Client: A tryptophan sits on a helix of my target, a cytochrome c domain-containing protein from Gammaproteobacteria. What does a nanobody need to fit the surface around it?

Target: MTVVLASAAIADAGAAPTSIGGGAYTEEQAAAGKALFDRSCSTCHNADYYKTVFQTWRGQPLLYLFEQVMSAMPADNPGSFSDVEYESIMAYVLQITGFPAGDAPLSYSNGTMEEIAIEPAS

Starting nanobody: QVQLVESGGGLVQAGGSLRLSCAASGSTSSIYVMGWYRQAPGKERELVAAIIVLRGRTYYADSVKGRFTISRDNAKNTVYLQMNSLKPEDTAVYYCAALTVDSPDFYWGQGTQVTVSS

Consultant: That is target Trp57, counting sequentially along each chain rather than by antibody numbering. The nanobody's CDR3 covers it and target Tyr64, CDR1 meets Glu67 and Gln68, and CDR2 reaches Asp83 and Glu114. All structures and binding effects here are computed estimates that experiments would have to confirm.

Client: Would you expect Val33→Phe to help the nanobody engage the target?

Consultant: No, it should hinder engagement. This CDR1 valine rests against target Tyr64, and a ring may be too bulky there. The variant has no reliable pose to confirm that.

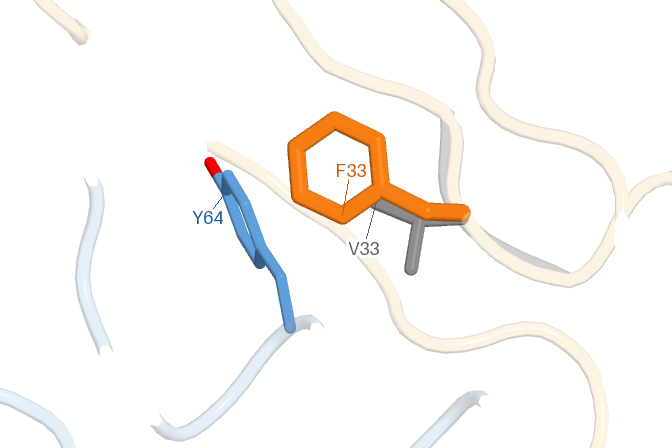
Val33→Phe overlaid on the earlier pose beside target Tyr64, with the old side chain gray, the new one orange and target residues blue. In every panel, a dashed line is a polar contact in that particular model; the description keeps to bonds found in a majority of the models.

Client: What's the verdict on Tyr32→Lys + Leu99→Ser?

Consultant: Unfavourable, with weaker predicted binding. Tyr32 in CDR1 lies against target Glu67, Gln68 and Ser71, while Leu99 in CDR3 touches Trp57 and Tyr64. Both replacements are more polar, but the pose is uncertain and their effects can't be separated.

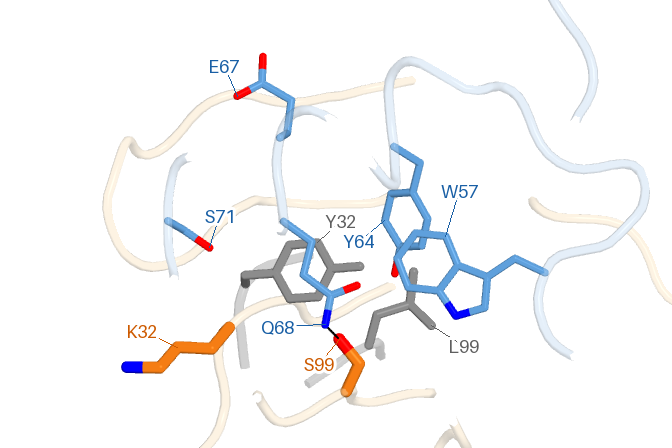
Tyr32→Lys + Leu99→Ser with target Trp57, Tyr64, Glu67, Gln68 and Ser71.

Client: Identify the impact of Phe106→Ala on binding strength.

Consultant: Predicted binding strength decreases. This CDR3 ring nestles against target Trp57, Gln60 and Tyr64. No dependable pose emerges, but a methyl group probably can't fill that space.

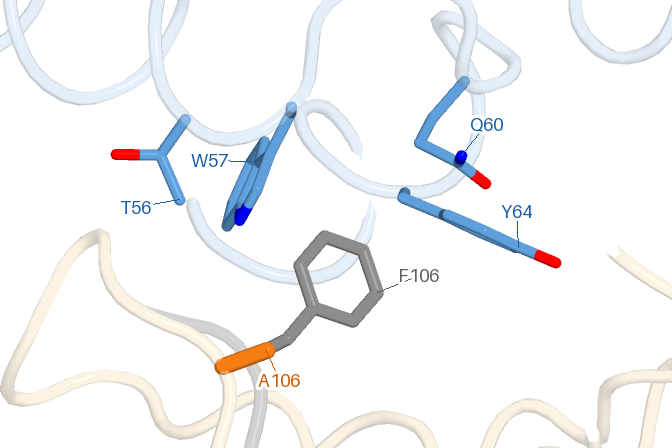
Phe106→Ala with target Trp57, Gln60 and Tyr64.

Client: Is Tyr59→Trp a neutral change for binding?

Consultant: Yes, roughly neutral in the prediction. Tyr59 in CDR2 leans on target Glu114. Another aromatic may serve similarly, though its placement is unresolved. The starting nanobody remains the best design so far.

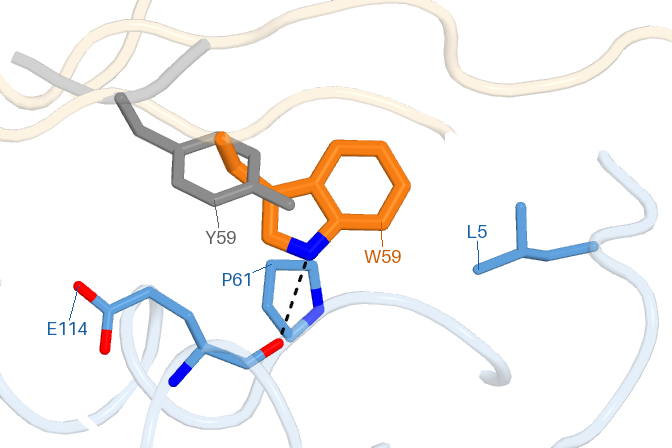
Tyr59→Trp with target Pro61 and Glu114.

Client: Is Tyr32→Arg + Tyr59→Asn worth synthesizing for tighter binding?

Consultant: No, it's predicted to bind worse. Arginine might seem a partner for target Glu67, but the variant gives up both the ring beside that glutamate and the ring on Glu114. Without a trustworthy pose, I can't apportion the loss.

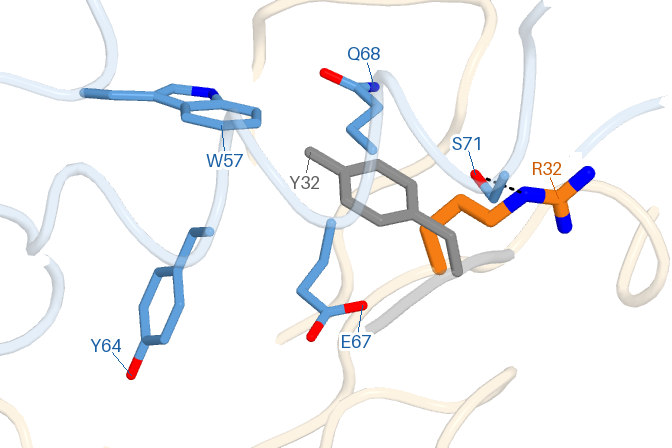
Tyr32→Arg with target Glu67, Gln68 and Ser71.

Client: Could you say whether Phe106→Leu is favourable?

Consultant: It's predicted to be unfavourable, and the pose is unclear. Leucine keeps the hydrophobic character but, like alanine, lacks a flat face. I infer that target Trp57 and Tyr64 prefer an aromatic neighbour.

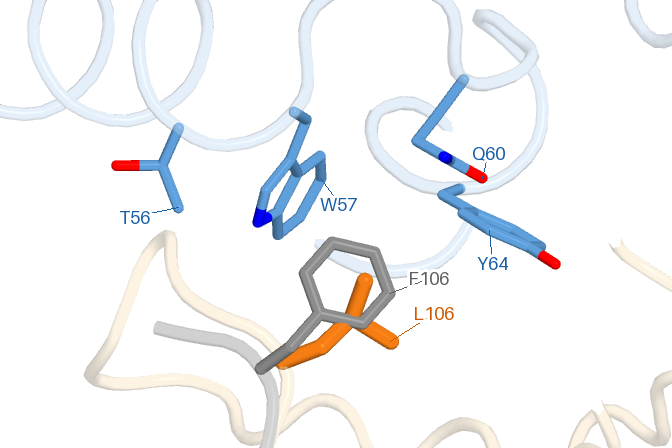
Phe106→Leu overlaid on the earlier pose, with target Trp57, Gln60 and Tyr64.

Client: Should Arg55→Leu help engagement?

Consultant: No, I'd expect it to hinder. This CDR2 arginine lies along target Met70 and forms a salt bridge with Asp83. Leucine's position is uncertain, but it has no charge to offer the aspartate.

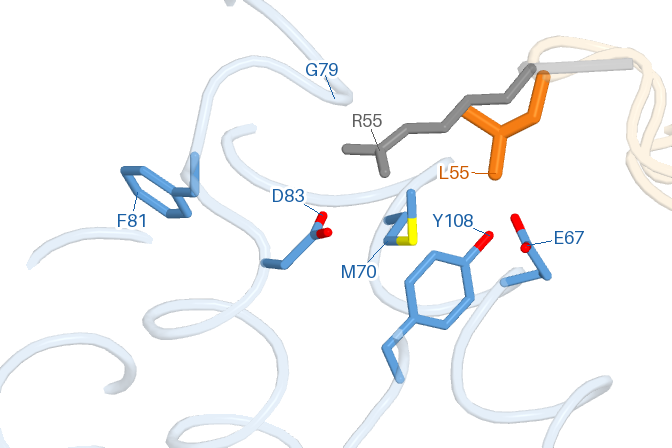
Arg55→Leu overlaid on the earlier pose, with target Met70 and Asp83.

Client: What's the verdict on Tyr32→Asn + Val33→Leu?

Consultant: Unfavourable: modelled binding weakens. Asparagine offers less surface to target Glu67 and Gln68, and leucine adds bulk beside Tyr64. Either could matter, and no convincing pose settles it.

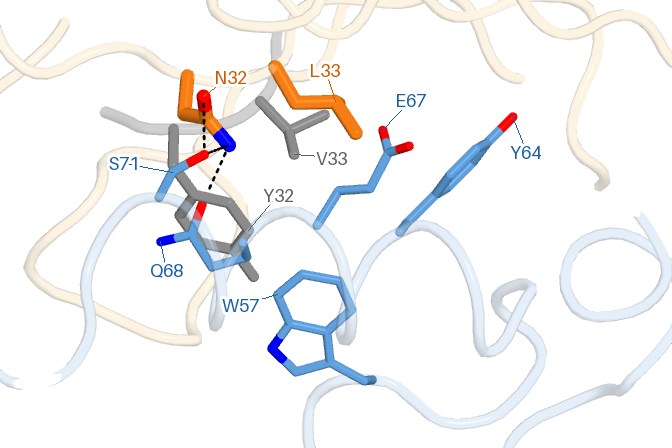
Tyr32→Asn + Val33→Leu with target Tyr64, Glu67 and Gln68.

Client: How does Tyr32→Phe + Leu54→Lys affect binding strength?

Consultant: Predicted strength increases greatly, making this the best design so far. Phe32 keeps target Glu67 and Gln68, leaves Ser71 and gains Trp57 and Tyr64. In CDR2, Lys54 gives up leucine's contact with target Met70 and finds no steady partner. Dropping the hydroxyl may suit the aromatic patch, while lysine may suit the acidic surroundings. Neither can take the credit alone, and both carry forward.

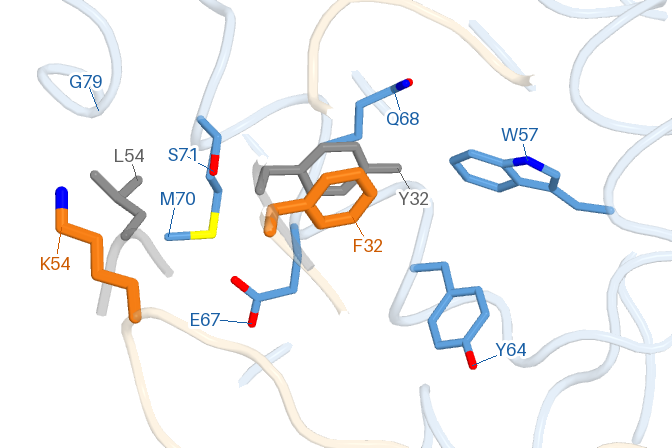
Tyr32→Phe + Leu54→Lys with target Trp57, Tyr64, Glu67, Gln68 and Met70.

Client: On that design, is Phe32→Ala neutral?

Consultant: No, it's predicted to be strongly detrimental, with no settled pose. Alanine is presumably too short to span target Trp57, Tyr64, Glu67 and Gln68 as the ring does.

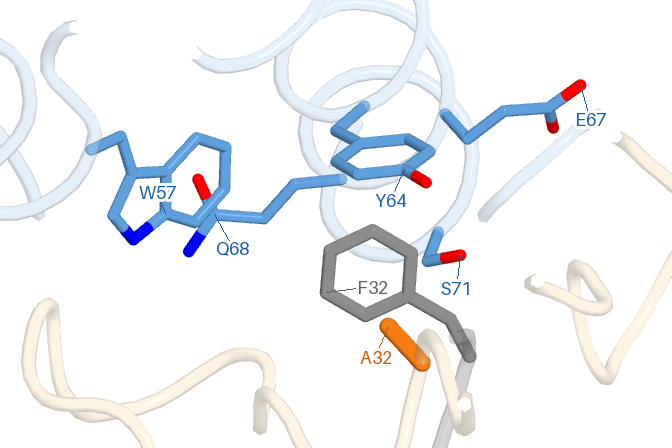
Phe32→Ala with target Trp57, Tyr64, Glu67 and Gln68.

Client: Is Phe32→Val worth making?

Consultant: No, computed binding is worse. Valine keeps target Glu67 and Gln68 but misses Trp57 and Tyr64, suggesting insufficient reach. Binder Tyr37 also loses its hydrogen bond to target Tyr64. Binder Ser103 gains a backbone hydrogen bond to Gln68, and binder Pro104 shifts from Thr56 to Thr52, evidently without compensating.

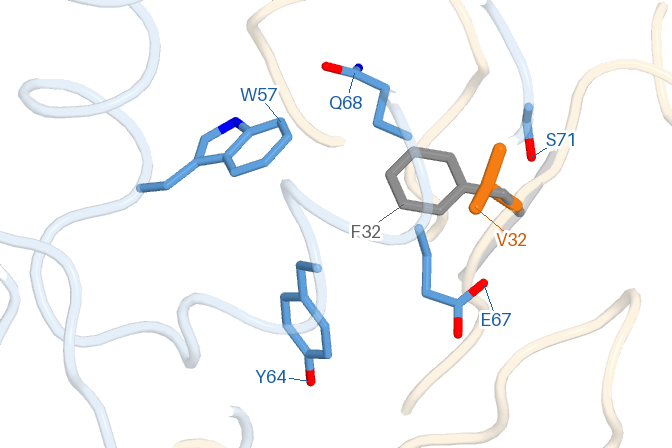
Phe32→Val with target Trp57, Tyr64, Glu67 and Gln68.

Client: Is Phe32→Met a favourable change?

Consultant: Yes, predicted binding improves, and this becomes the best design so far. Methionine lets go of target Tyr64 but keeps Trp57, Glu67 and Gln68, so nonpolar reach seems to matter more than a ring. Its flexibility may help the nanobody settle: binder Lys54 now touches Met70, binder Tyr59 touches Pro61, and binder Lys65 forms a salt bridge with Glu115.

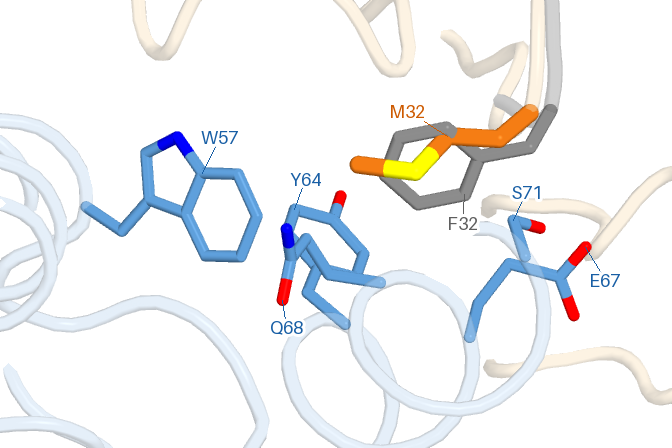
Phe32→Met with target Trp57, Tyr64, Glu67 and Gln68.

Client: With Met32 in place, would you expect Arg57→Lys to help?

Consultant: No, it should hinder engagement severely. Binder Arg57, in CDR2, lies against target Leu63 and Tyr108, hydrogen bonds to the Tyr108 backbone and pairs with Glu114. Lysine keeps the charge, but probably can't serve both polar partners as arginine's broad tip does. Its own arrangement is undetermined.

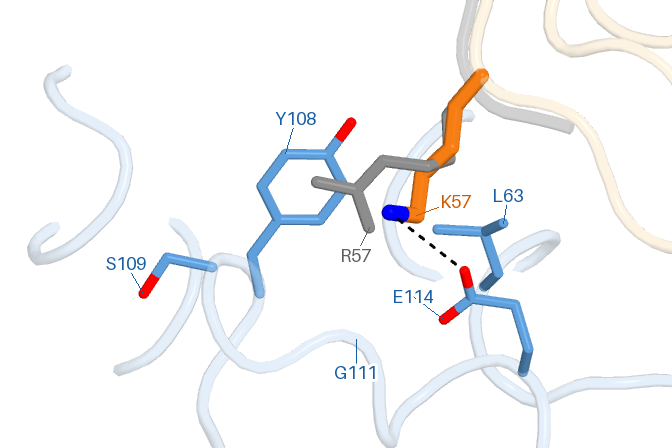
Arg57→Lys with target Leu63, Tyr108 and Glu114.

Client: What's the verdict on Val53→Tyr + Arg55→Trp in CDR2?

Consultant: Very unfavourable, with much weaker predicted binding and no credible pose. Binder Val53 only grazes target Glu67, while Arg55 touches Phe66 and Met70 and pairs with Asp83. Losing that charge is a plausible cause, but two large rings could also crowd the loop.

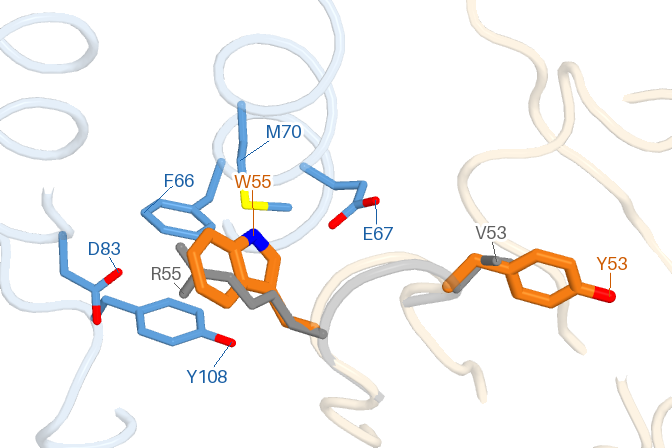
Val53→Tyr + Arg55→Trp overlaid on the earlier pose, with target Phe66, Glu67, Met70 and Asp83.

Client: Identify the impact of Met32→Tyr + Phe106→Leu.

Consultant: Computed binding strength falls sharply. Both original side chains touch target Trp57, so two of its partners change at once. Leu106 is already unfavourable alone in the starting design, but with the pose in doubt, tyrosine's share is unknown.

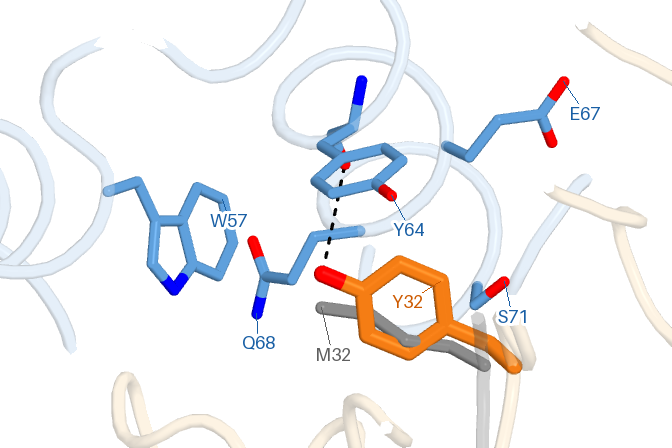
Met32→Tyr with target Trp57, Glu67 and Gln68.

Client: Is Pro104→Ala neutral?

Consultant: No, the prediction is highly detrimental. This CDR3 proline sits against target Val53 and Thr56, and its backbone hydrogen bonds to Trp57. The variant can't be placed reliably, but proline's rigid ring may both supply packing and hold that backbone in position.

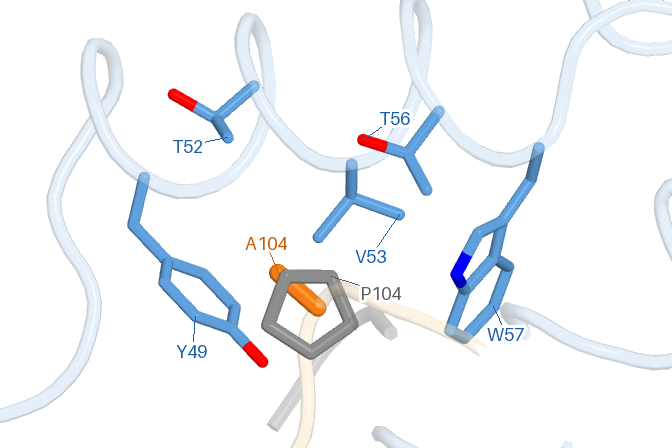
Pro104→Ala with target Val53, Thr56 and Trp57.

Client: Is Ile52→Met worth synthesizing?

Consultant: Yes, predicted binding is much stronger, so it's the best design so far. At this CDR2 position, methionine keeps isoleucine's contacts with target Leu63 and Glu67 and adds Tyr64. Binder Val33 now touches Glu67 too, and binder Val53 gains a backbone hydrogen bond to it, although the Lys65 salt bridge to target Glu115 disappears. A longer, unbranched chain may let the loop sit more snugly against the helix.

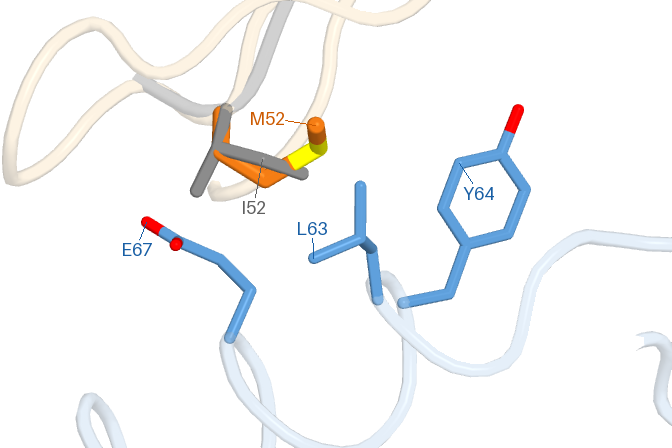
Ile52→Met with target Leu63, Tyr64 and Glu67.

Client: Keeping Met52, is Arg55→Tyr favourable?

Consultant: No, it's predicted to be very unfavourable. Tyrosine still touches target Met70, but the Asp83 salt bridge is gone. Binder Tyr37 and Val53 lose their hydrogen bonds to Tyr64 and Glu67 respectively, and binder Lys54 leaves Met70. As with leucine and tryptophan, packing apparently can't substitute for the charge.

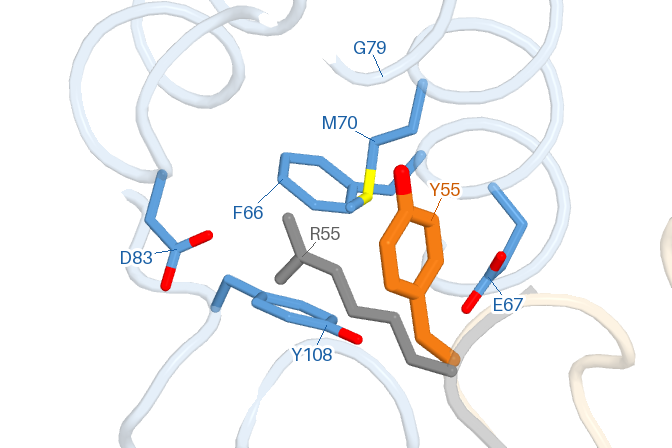
Arg55→Tyr with target Glu67, Met70 and Asp83.

Client: Would you expect Tyr59→Ser + Pro104→Tyr to help?

Consultant: No, it should hinder engagement greatly. Serine removes the ring lying on target Pro61 and Glu114, while tyrosine replaces the compact proline beside target Tyr49, Val53, Thr56 and Trp57. No firm pose shows which matters more.

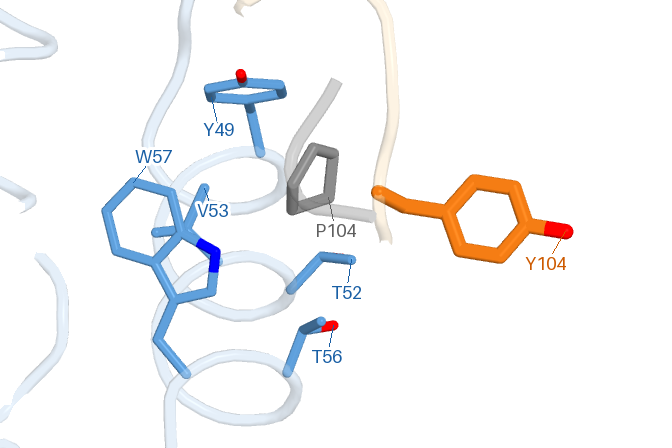
Pro104→Tyr overlaid on the earlier pose, with target Tyr49, Val53, Thr56 and Trp57.

Client: Which design comes out best overall?

Consultant: The one carrying Tyr32→Met + Ile52→Met + Leu54→Lys. It's predicted to bind far better than the start, and its interface is modelled with confidence.

Final nanobody: QVQLVESGGGLVQAGGSLRLSCAASGSTSSIMVMGWYRQAPGKERELVAAIMVKRGRTYYADSVKGRFTISRDNAKNTVYLQMNSLKPEDTAVYYCAALTVDSPDFYWGQGTQVTVSS

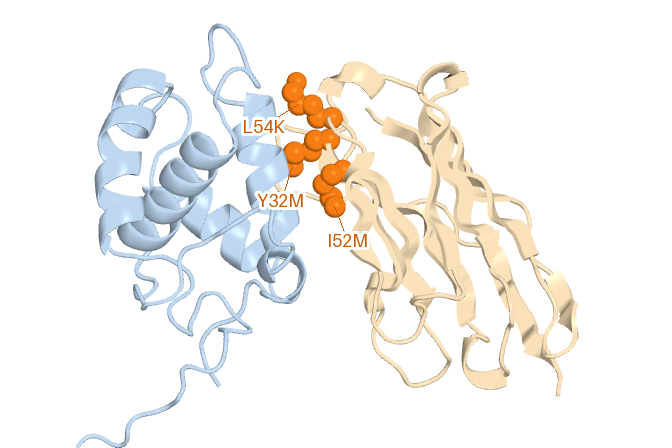
The final complex, with the target pale blue, the nanobody pale orange and the side chains that differ from the start as orange spheres.

Client: So what does this target want from a binder?

Consultant: The predictions favour nonpolar cover over target Trp57 and Tyr64. On the binder, that means long, flexible methionines at 32 and 52, aromatic Phe106, rigid Pro104 and compact Val33. Leu99 also packs there, and framework Tyr37 hydrogen bonds to target Gln60 and Tyr64, though neither is mutated alone.

Around that patch, they favour binder Arg55 for target Asp83, and binder Arg57 for target Glu114 and the Tyr108 backbone. Binder position 59 accepts either tyrosine or tryptophan. Lys54 ends up touching target Met70, with a backbone hydrogen bond to Glu67, but its separate value is unknown.

The predictions argue against short side chains at binder position 32, a bulky ring at 33, and losing the aromatic at 106 or the proline at 104. They also disfavour uncharged residues at 55, and even a charge-preserving lysine at 57.